The target is a DUF1870 family protein from Gammaproteobacteria: MPISHDGLFFNISISLPFKLNKLSCDSSQAVSGLIVLLCNIDFLTCRQIMNGYELKALRLIFAMTTQECAQWIALDGNEANWQQWENGDHDIPANVIETLLTMRSQRKDRIHAIISKINSRIGNNTMRYFNDLSSFQAVYPNADFLEWKIYQSVANELYAHDLERLC

The starting design is an 89-residue minibinder: STAEYEAFVDMIADRLEILLNNQDLAFDFVARNGLGDPDDHSDEAHRDNMERMINQSEQEFLDMYADNPEVRERARARHAELRRKLAAL

Modelled complex:
Amino acid sequence: MPISHDGLFFNISISLPFKLNKLSCDSSQAVSGLIVLLCNIDFLTCRQIMNGYELKALRLIFAMTTQECAQWIALDGNEANWQQWENGDHDIPANVIETLLTMRSQRKDRIHAIISKINSRIGNNTMRYFNDLSSFQAVYPNADFLEWKIYQSVANELYAHDLERLC
Amino acid sequence: STAEYEAFVDMIADRLEILLNNQDLAFDFVARNGLGDPDDHSDEAHRDNMERMINQSEQEFLDMYADNPEVRERARARHAELRRKLAAL
């Protein structure tokens, strides 16, 4: 593959599994500043940045069904909730917005990195394409479902612009 | 554990990247927390605000994990990535 493993396929899990309160107590002076504010950032105002059309657009850009989004992004398994968010009937949850903004940013970064390598004539201008998650994981064993979807979305975009052939 | 601390660094770096790429959200965050001039919404102000926040976040992590070289290296690496992305704005 002409594309190196850099930062594109690191774990995208946005879950907060560690105990922020314990870390705050253990590192009192350092935690009182900007990191505390970033830990508590309220993405509710992201409704003004992402509406239901934009939510749907990102889902389609990543080639995901509403059920897959409910399972892997919202983490509630509730396809009906996802539909209500796309329709503008309910506010989009902060975790959904955060996850999709991260995925969009990673997609953008990877596209730019590959274009830069093409422009410097590094690589073969081909990109391997994976029809399912298990074939992707055979090459990238620690990758998850969302990382596969980001990778495929990058490949689709580059082919659509005649920048990469798919193999 | 070191893995948990690295995941925490990653979470904070991911949030900084969201702010970097979403000026309106970043200006709202800055205004709500008194981290800059709430009336300056220029592209230059966004870059300046993000630079300060990236530098401050990195320093806070280095202070927090003074005795953990692996976490310090992760923090430096993630904040170096953010600086490269800032420079590309």
């Amino acid at each position: 593959m002409p594309i190196s493993h850099d930062g594109l396929f690191f774990n995208i899990s946005i879950s907060l599994p560690f105990k922020l309160n314990k870390l705050s107590c253990d590192s009192s002076q350092a935690v009182s500043g900007l990191i505390v504010l970033l830990c508590n950032i309220d993405f509710l105002t992201c409704r003004q940045i992402m509406n239901g059309y934009e939510l749907k657009a990102l889902r389609l850009i990543f080639a995901m069904t509403t059920q897959e989004c409910a399972q892997w992004i919202a983490l509630d398994g509730n396809e009906a909730n996802w539909q209500q968010w796309e329709n503008g009937d309910h506010d989009i949850p902060a975790n959904v917005i955060e996850t999709l903004l991260t995925m969009r940013s990673q997609r953008k970064d990877r596209i730019h990195a590959i274009i830069s390598k093409i422009n410097s004539r590094i690589g073969n201008n081909t990109m391997r394409y994976f029809n399912d998650l298990s074939s992707f994981q055979a090459v990238y064993p620690n990758a998850d479902f969302l990382e596969w979807k980001i990778y495929q979305s990058v490949a689709n975009e580059l082919y659509a612009h005649d920048l990469e052939r798919l193999c | 554990s070191t893995a948990e601390y690295e995941a925490f660094v990653d979470m904070i770096a991911d949030r900084l990247e969201i702010l970097l790429n979403n000026q309106d959200l970043a200006f709202d965050f800055v205004a709500r927390n008194g981290l800059g001039d709430p009336d300056d919404h220029s592209d230059e102000a966004h870059r300046d605000n993000m630079e300060r926040m990236i530098n401050q976040s990195e320093q806070e992590f280095l202070d927090m994990y003074a005795d953990n070289p692996e976490v310090r290296e992760r923090a430096r690496a993630r904040h170096a990535e953010l600086r490269r992305k800032l420079a590309a704005l």

The site has a greasy stretch, formed by the target's L34, I35, L37, L38, I41 and F43, next to a more polar helix carrying E98, S105, K108 and D109. The binder's first helix reaches across both, while its second and third gather around the greasy part. Every structure and outcome here is a computed prediction, and none comes from an experiment.

Does binding get worse or better with L16→R, D24→E and E60→L? Much worse, the prediction says, and the variant has no reliable pose. The binder's L16 originally rests on the target's L38, a poor neighbour for a charged arginine. Binder E60 hydrogen-bonds to the backbone of target L34 and I35, which a leucine side chain cannot do. Either change could be responsible, while D24 has no steady contact to lose.

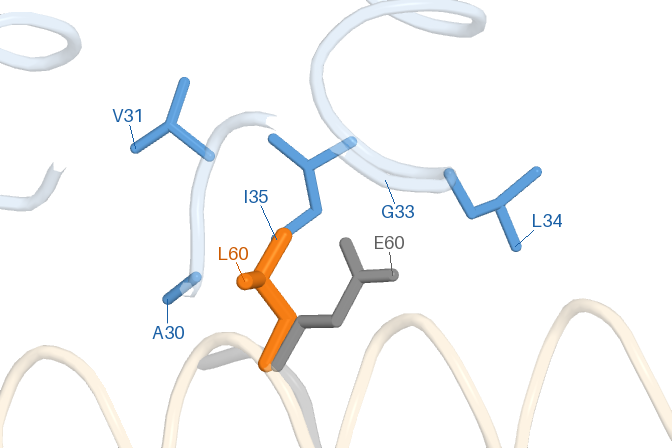
E60→L overlaid on the earlier pose near target G33, L34 and I35, with the old side chain gray, the new one orange and target residues blue. Here and below, any dashes link polar atoms that lie close in one sampled model; the description keeps to bonds found in a majority of the models.

What do E4→F and R15→W do to recognition of the target? Predicted recognition suffers badly, with no convincing placement for the binder. Its E4 makes no lasting contact, but its R15 hydrogen-bonds to the backbone of target L38 and C39, lies against I41 and forms a salt bridge with E98. Tryptophan has neither the charge nor the forked, hydrogen-bonding tip of arginine, making it the likelier culprit.

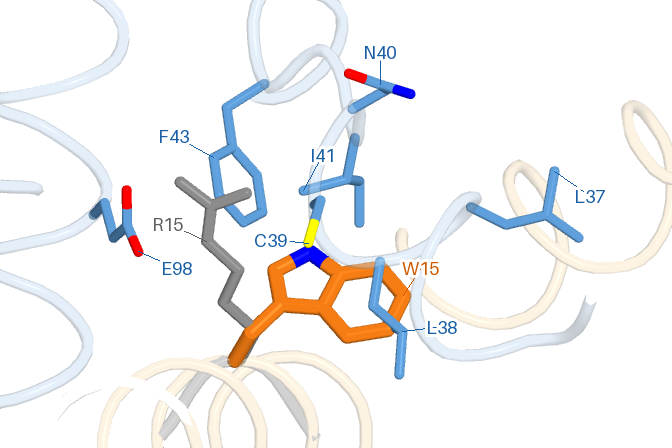
R15→W overlaid on the earlier pose, beside target L38, C39, I41 and E98.

Does binding drop with M11→F, L19→M and E60→H? Yes, it is predicted to drop, and the pose becomes uncertain. In the starting design, binder M11 touches target F18 and binder L19 touches I41. Both swaps stay hydrophobic, though they change shape. Histidine at 60 is shorter than glutamate and lacks its carboxylate, so it may miss the target's backbone at L34 and I35.

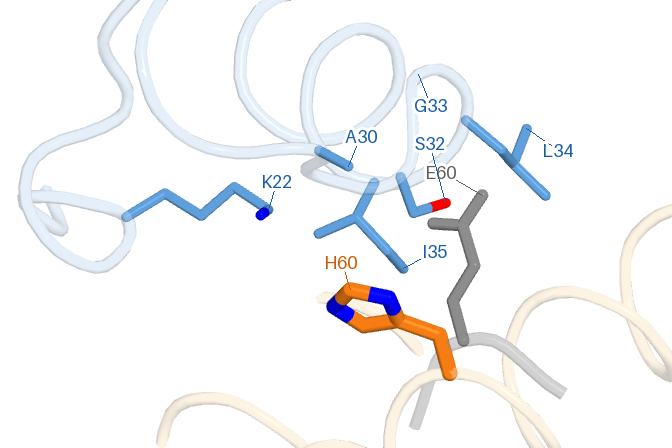
E60→H near target G33, L34 and I35.

Is the binder better or worse off with A7→L and L16→K? Far worse, most likely, as the model cannot settle on a complex. The binder's A7 has no steady partner on the target. Lysine at 16, like arginine before it, puts a charge where leucine meets target L38, and the cost of shielding that charge from water may explain the loss.

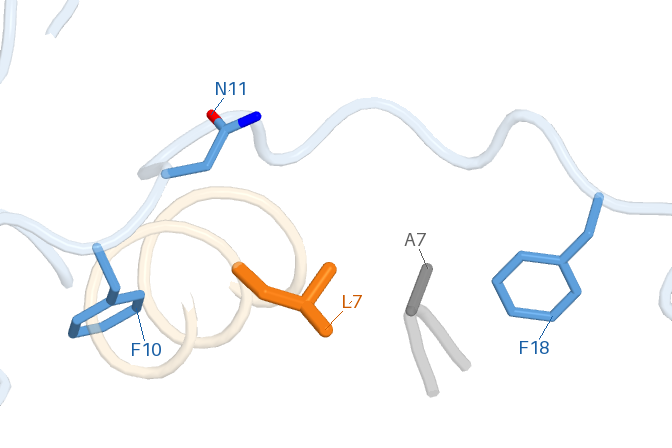
A7→L overlaid on the earlier pose, near target F10, N11 and F18.

How do Y5→N and F61→L affect recognition? It looks essentially the same in the prediction, so the starting design stays. Binder position 5 makes no steady contact with either side chain. Leucine at 61 leans on target I35 just as phenylalanine does, suggesting that this contact needs no aromatic ring. Next door, binder E60 trades a touch on target G33 for one on S32.

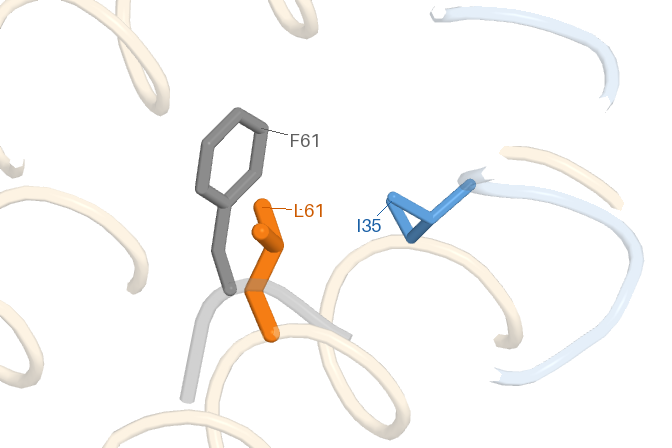
F61→L beside target I35.

Do E17→I and Q56→M weaken binding? Yes, computed binding falls steeply, and no dependable pose remains. Binder E17 hydrogen-bonds to target S105, though it also sits near the like charge of D109. Isoleucine removes that repulsion but gives up the hydrogen bond, which may matter more. Binder Q56 lies against target L34, where methionine seems reasonable, but its share of the loss is unknown.

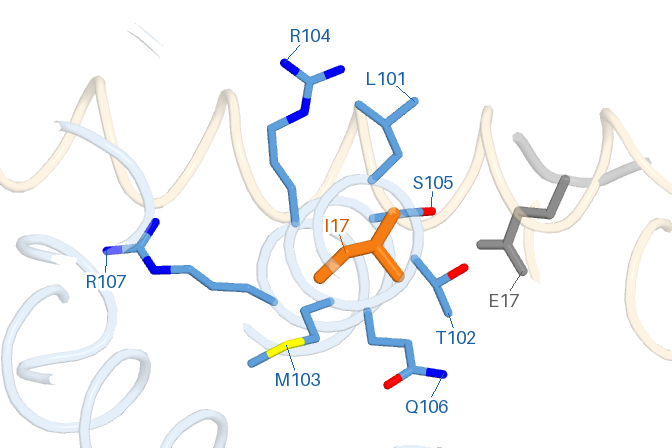
E17→I overlaid on the earlier pose, near target L101, T102 and S105.

Which way does binding go with F8→M, R15→L and L35→V in the binder? Sharply down, by prediction, leaving no trustworthy pose. Binder F8 normally nestles against target L20, I35 and C39, while binder L35 only grazes L34 and L37. Leucine at 15 can supply neither the backbone hydrogen bonds nor the salt bridge to target E98. Together with the tryptophan variant, this suggests that greasy bulk cannot stand in for arginine.

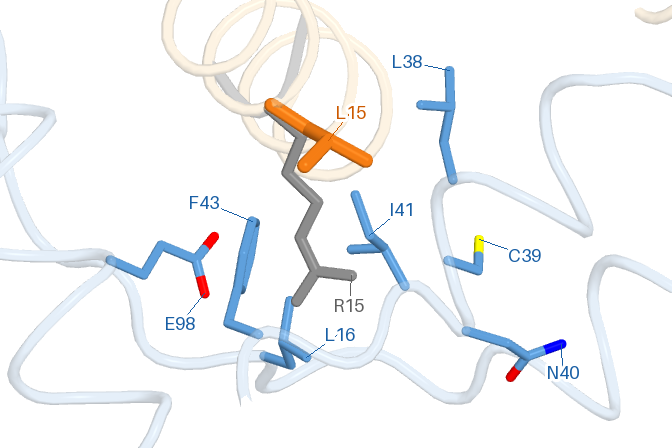
R15→L overlaid on the earlier pose, beside target L38, C39, I41 and E98.

What is the effect of L25→V and A26→F on recognition? The model sees little difference, and neither swap is kept. The binder's smaller V25 still reaches target F43, C46 and I49, and the new ring at 26 finds no steady partner. Binder R32 gains a hydrogen bond to target T45 and binder L35 settles against L37, without a net benefit.

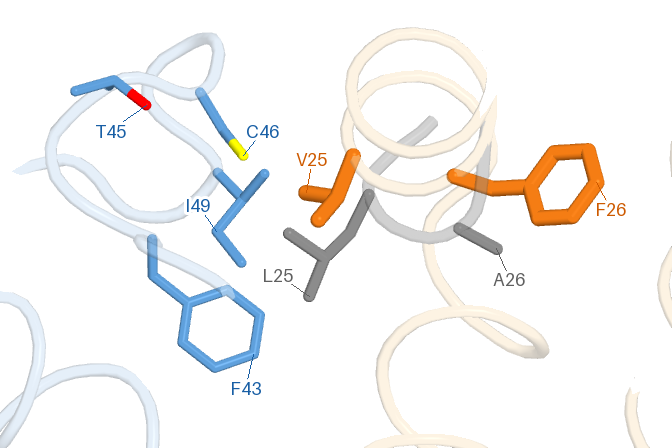
L25→V and A26→F near target F43, T45, C46 and I49.

Does binding fall with F61→L and Y65→F? No, it is expected to hold steady, and the starting design remains the best so far. Leucine at 61 again keeps the contact with target I35. Binder position 65, in a loop, has no regular partner with or without its hydroxyl. Binder I12 slips away from target C39 at no apparent cost.

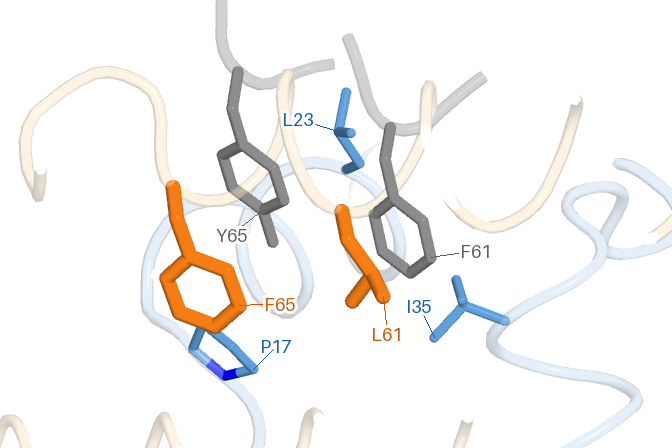
F61→L and Y65→F with target P17, L23 and I35.

Do Y5→D, E17→N and N21→E make binding worse or better? Much better, most likely, and all three are carried forward. The binder's N17 keeps the hydrogen bond to target S105 while shedding the charge near D109. Its E21, replacing an asparagine that only brushes the target, hydrogen-bonds to S105 and forms a salt bridge with K108. Binder K85 also gains a bond to S105, and position 5 still makes no steady contact.

In effect, the negative charge moves one helical turn along. It remains close to target D109 but now has a positive partner, which plausibly explains the gain, although no swap is tested alone.

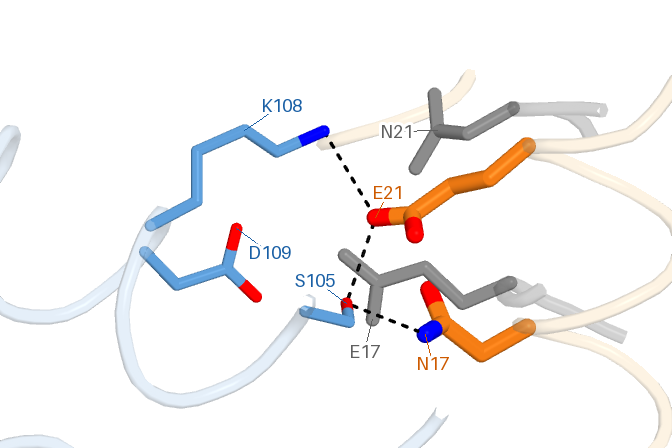
N21→E and E17→N beside target S105, K108 and D109.

How does recognition respond to D28→E and R32→H? It improves in the prediction, and this becomes the best design so far. The contacts do not explain why. Binder position 28 goes from grazing target T45 to grazing C46, and H32 gives up the arginine's salt bridge with D42. Binder I12, I18 and L19 also lose touch with target C39, F43 and I41, respectively.

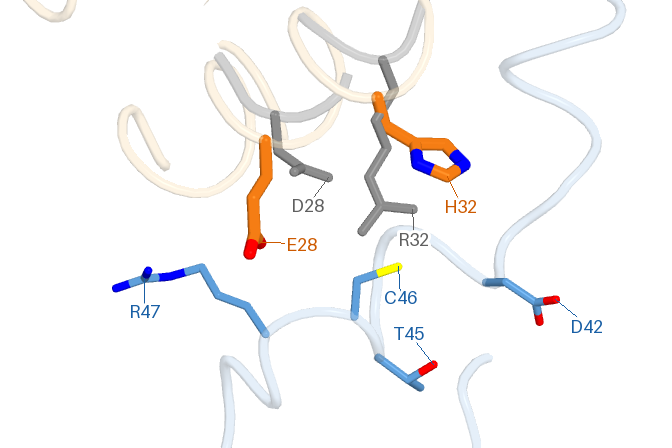
D28→E and R32→H near target D42, T45, C46 and R47.

Do F8→V, E28→L and F29→W cost any binding? Yes, modelled binding drops, so the swaps are set aside. In the best design so far, binder F8 touches target F18, L23, I35 and C39, and the short valine loses that whole cluster. Binder W29 keeps L34, L37 and L38 while trading F43 for I41 and C46, and binder L28 meets R47. The packing just lost by binder I12, I18 and L19 returns, but the gap at position 8 may outweigh it.

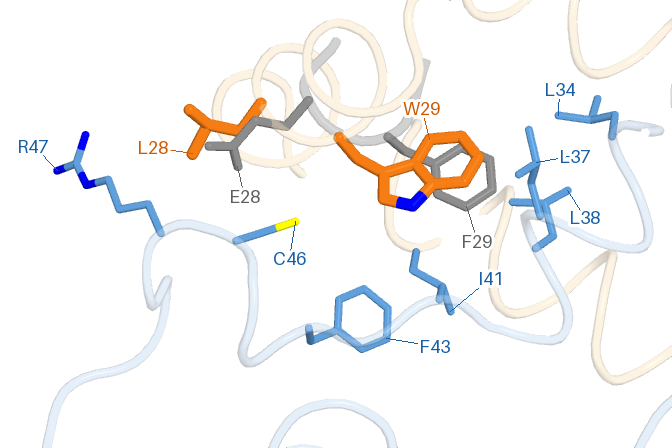
F29→W and E28→L among target L34, L37, L38, I41, F43, C46 and R47.

Is binding better or worse with I18→E, F29→H and E60→D? Far worse, the model suggests, and it cannot place the binder with any certainty. Each swap has a plausible cost. Glutamate at 18 brings a negative charge to a spot bordered by target L44, L101 and the acidic E98. Histidine at 29 is more polar than the phenylalanine covering target L34, L37, L38 and F43. Aspartate at 60 keeps the charge but may be too short to reach the target's backbone.

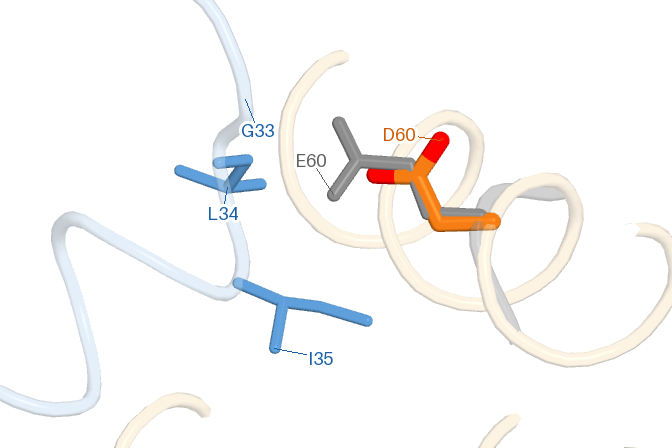
E60→D overlaid on the earlier pose, beside target G33, L34 and I35.

What happens to recognition with L25→V and M53→F? It is predicted to improve, and both swaps join the best design so far. Binder V25 keeps target F43 and I49, and binder F53 takes over the methionine's contact with L34. Elsewhere, binder N22 gains a hydrogen bond to target R104 and H32 meets F43, while binder D14 loses its contacts with S15 and T102, and K85 its bond to S105. A broader hydrophobic face against L34 may help, but valine's earlier neutral showing came in a different design, so the credit cannot be divided.

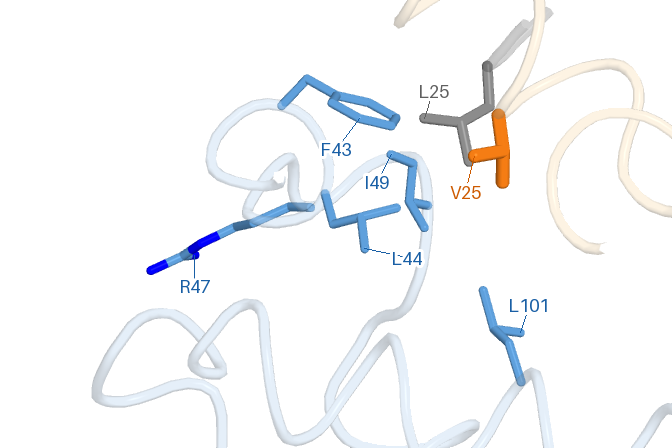
L25→V near target F43, L44, R47, I49 and L101.

Does binding decline with L16→S and L19→K? Yes, the computed decline is large, and the pose can no longer be trusted. The binder's two leucines had been covering target L38 and F43, respectively. Serine is small and polar and lysine is charged, so both seem poorly matched to those oily surfaces.

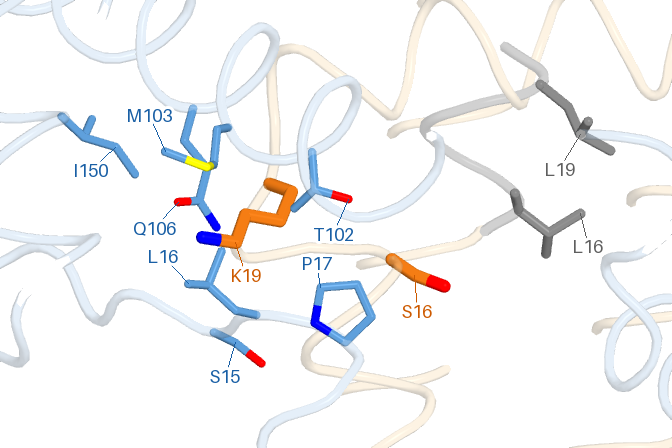
L19→K and L16→S overlaid on the earlier pose, with target S15, L16, P17, T102 and M103.

Do L16→W and E28→R help binding or hurt it? They most likely hurt it badly, even though the variant still has a pose. Binder W16 touches target L34 as well as L38. Binder E28, which by now lies against target F43, C46 and I49, becomes an arginine that keeps only I49, bonding to its backbone and pairing with E54. The new contacts look attractive, but the bulky tryptophan may disturb the fit, or the lost packing at 28 may count for more.

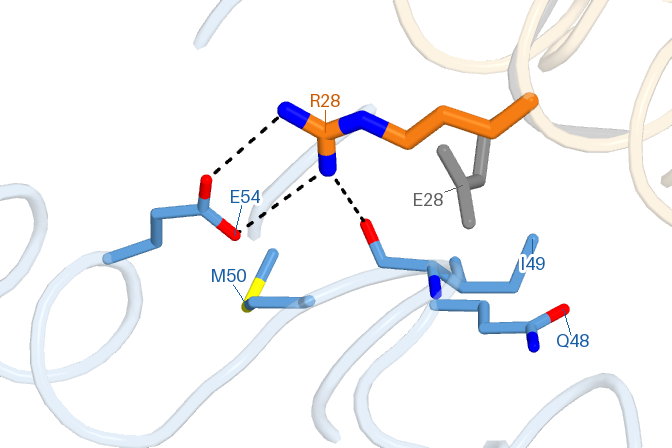
E28→R near target Q48, I49, M50 and E54, with the old binder overlaid on the new pose.

How well is the target recognised after M64→F and K85→I? Much less well, according to the prediction. Binder M64 rests on target V31, and the stiffer phenylalanine does not keep that contact. Isoleucine at 85 cannot form the lysine's salt bridge with target D109, which may also leave the nearby negative charge of binder E21 less well balanced. Either loss could drive the result.

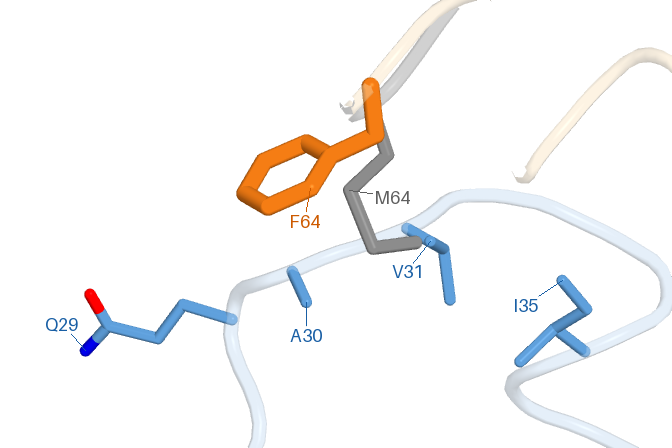
M64→F near target Q29, A30, V31 and I35.

The best design overall carries Y5→D, E17→N, N21→E, L25→V, D28→E, R32→H and M53→F. It is predicted to bind far better than the start, with a confidently modelled interface.

Its sequence is: STAEDEAFVDMIADRLNILLENQDVAFEFVAHNGLGDPDDHSDEAHRDNMERFINQSEQEFLDMYADNPEVRERARARHAELRRKLAAL

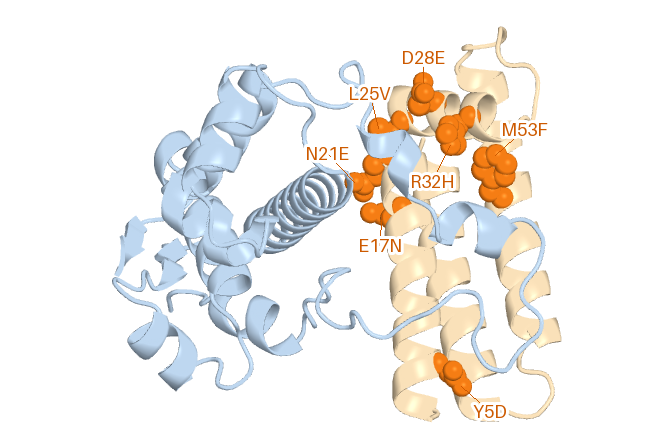
The final complex, with the target pale blue, the binder pale orange and the side chains that differ from the start as orange spheres.

So what does this target want? Since the swaps always come in groups, the lessons for single positions are inferences. The predictions favor a hydrophobic face over the target's greasy stretch, built from the binder's F8, I12, L16, L19 and F29, with I18 against target L101 and M64 against V31. There is some latitude at binder position 25 (leucine or valine), 53 (methionine or phenylalanine) and 61 (phenylalanine or leucine).

Around that face, they favor polar side chains with the right reach. Binder R15 and E60 grip the target's backbone, and R15 also pairs with E98. Along the target's polar helix, the preferred arrangement is a neutral hydrogen-bonding residue at binder position 17 for S105, glutamate at 21 for K108 and lysine at 85 for D109.

The predictions argue against replacing R15 or E60, shrinking F8, putting polar or charged side chains at binder positions 16, 18, 19 and 29, or making 17 and 85 greasy. Extra bulk is no sure gain either, as the variants with tryptophan at 15, 16 or 29 all fare worse in the model.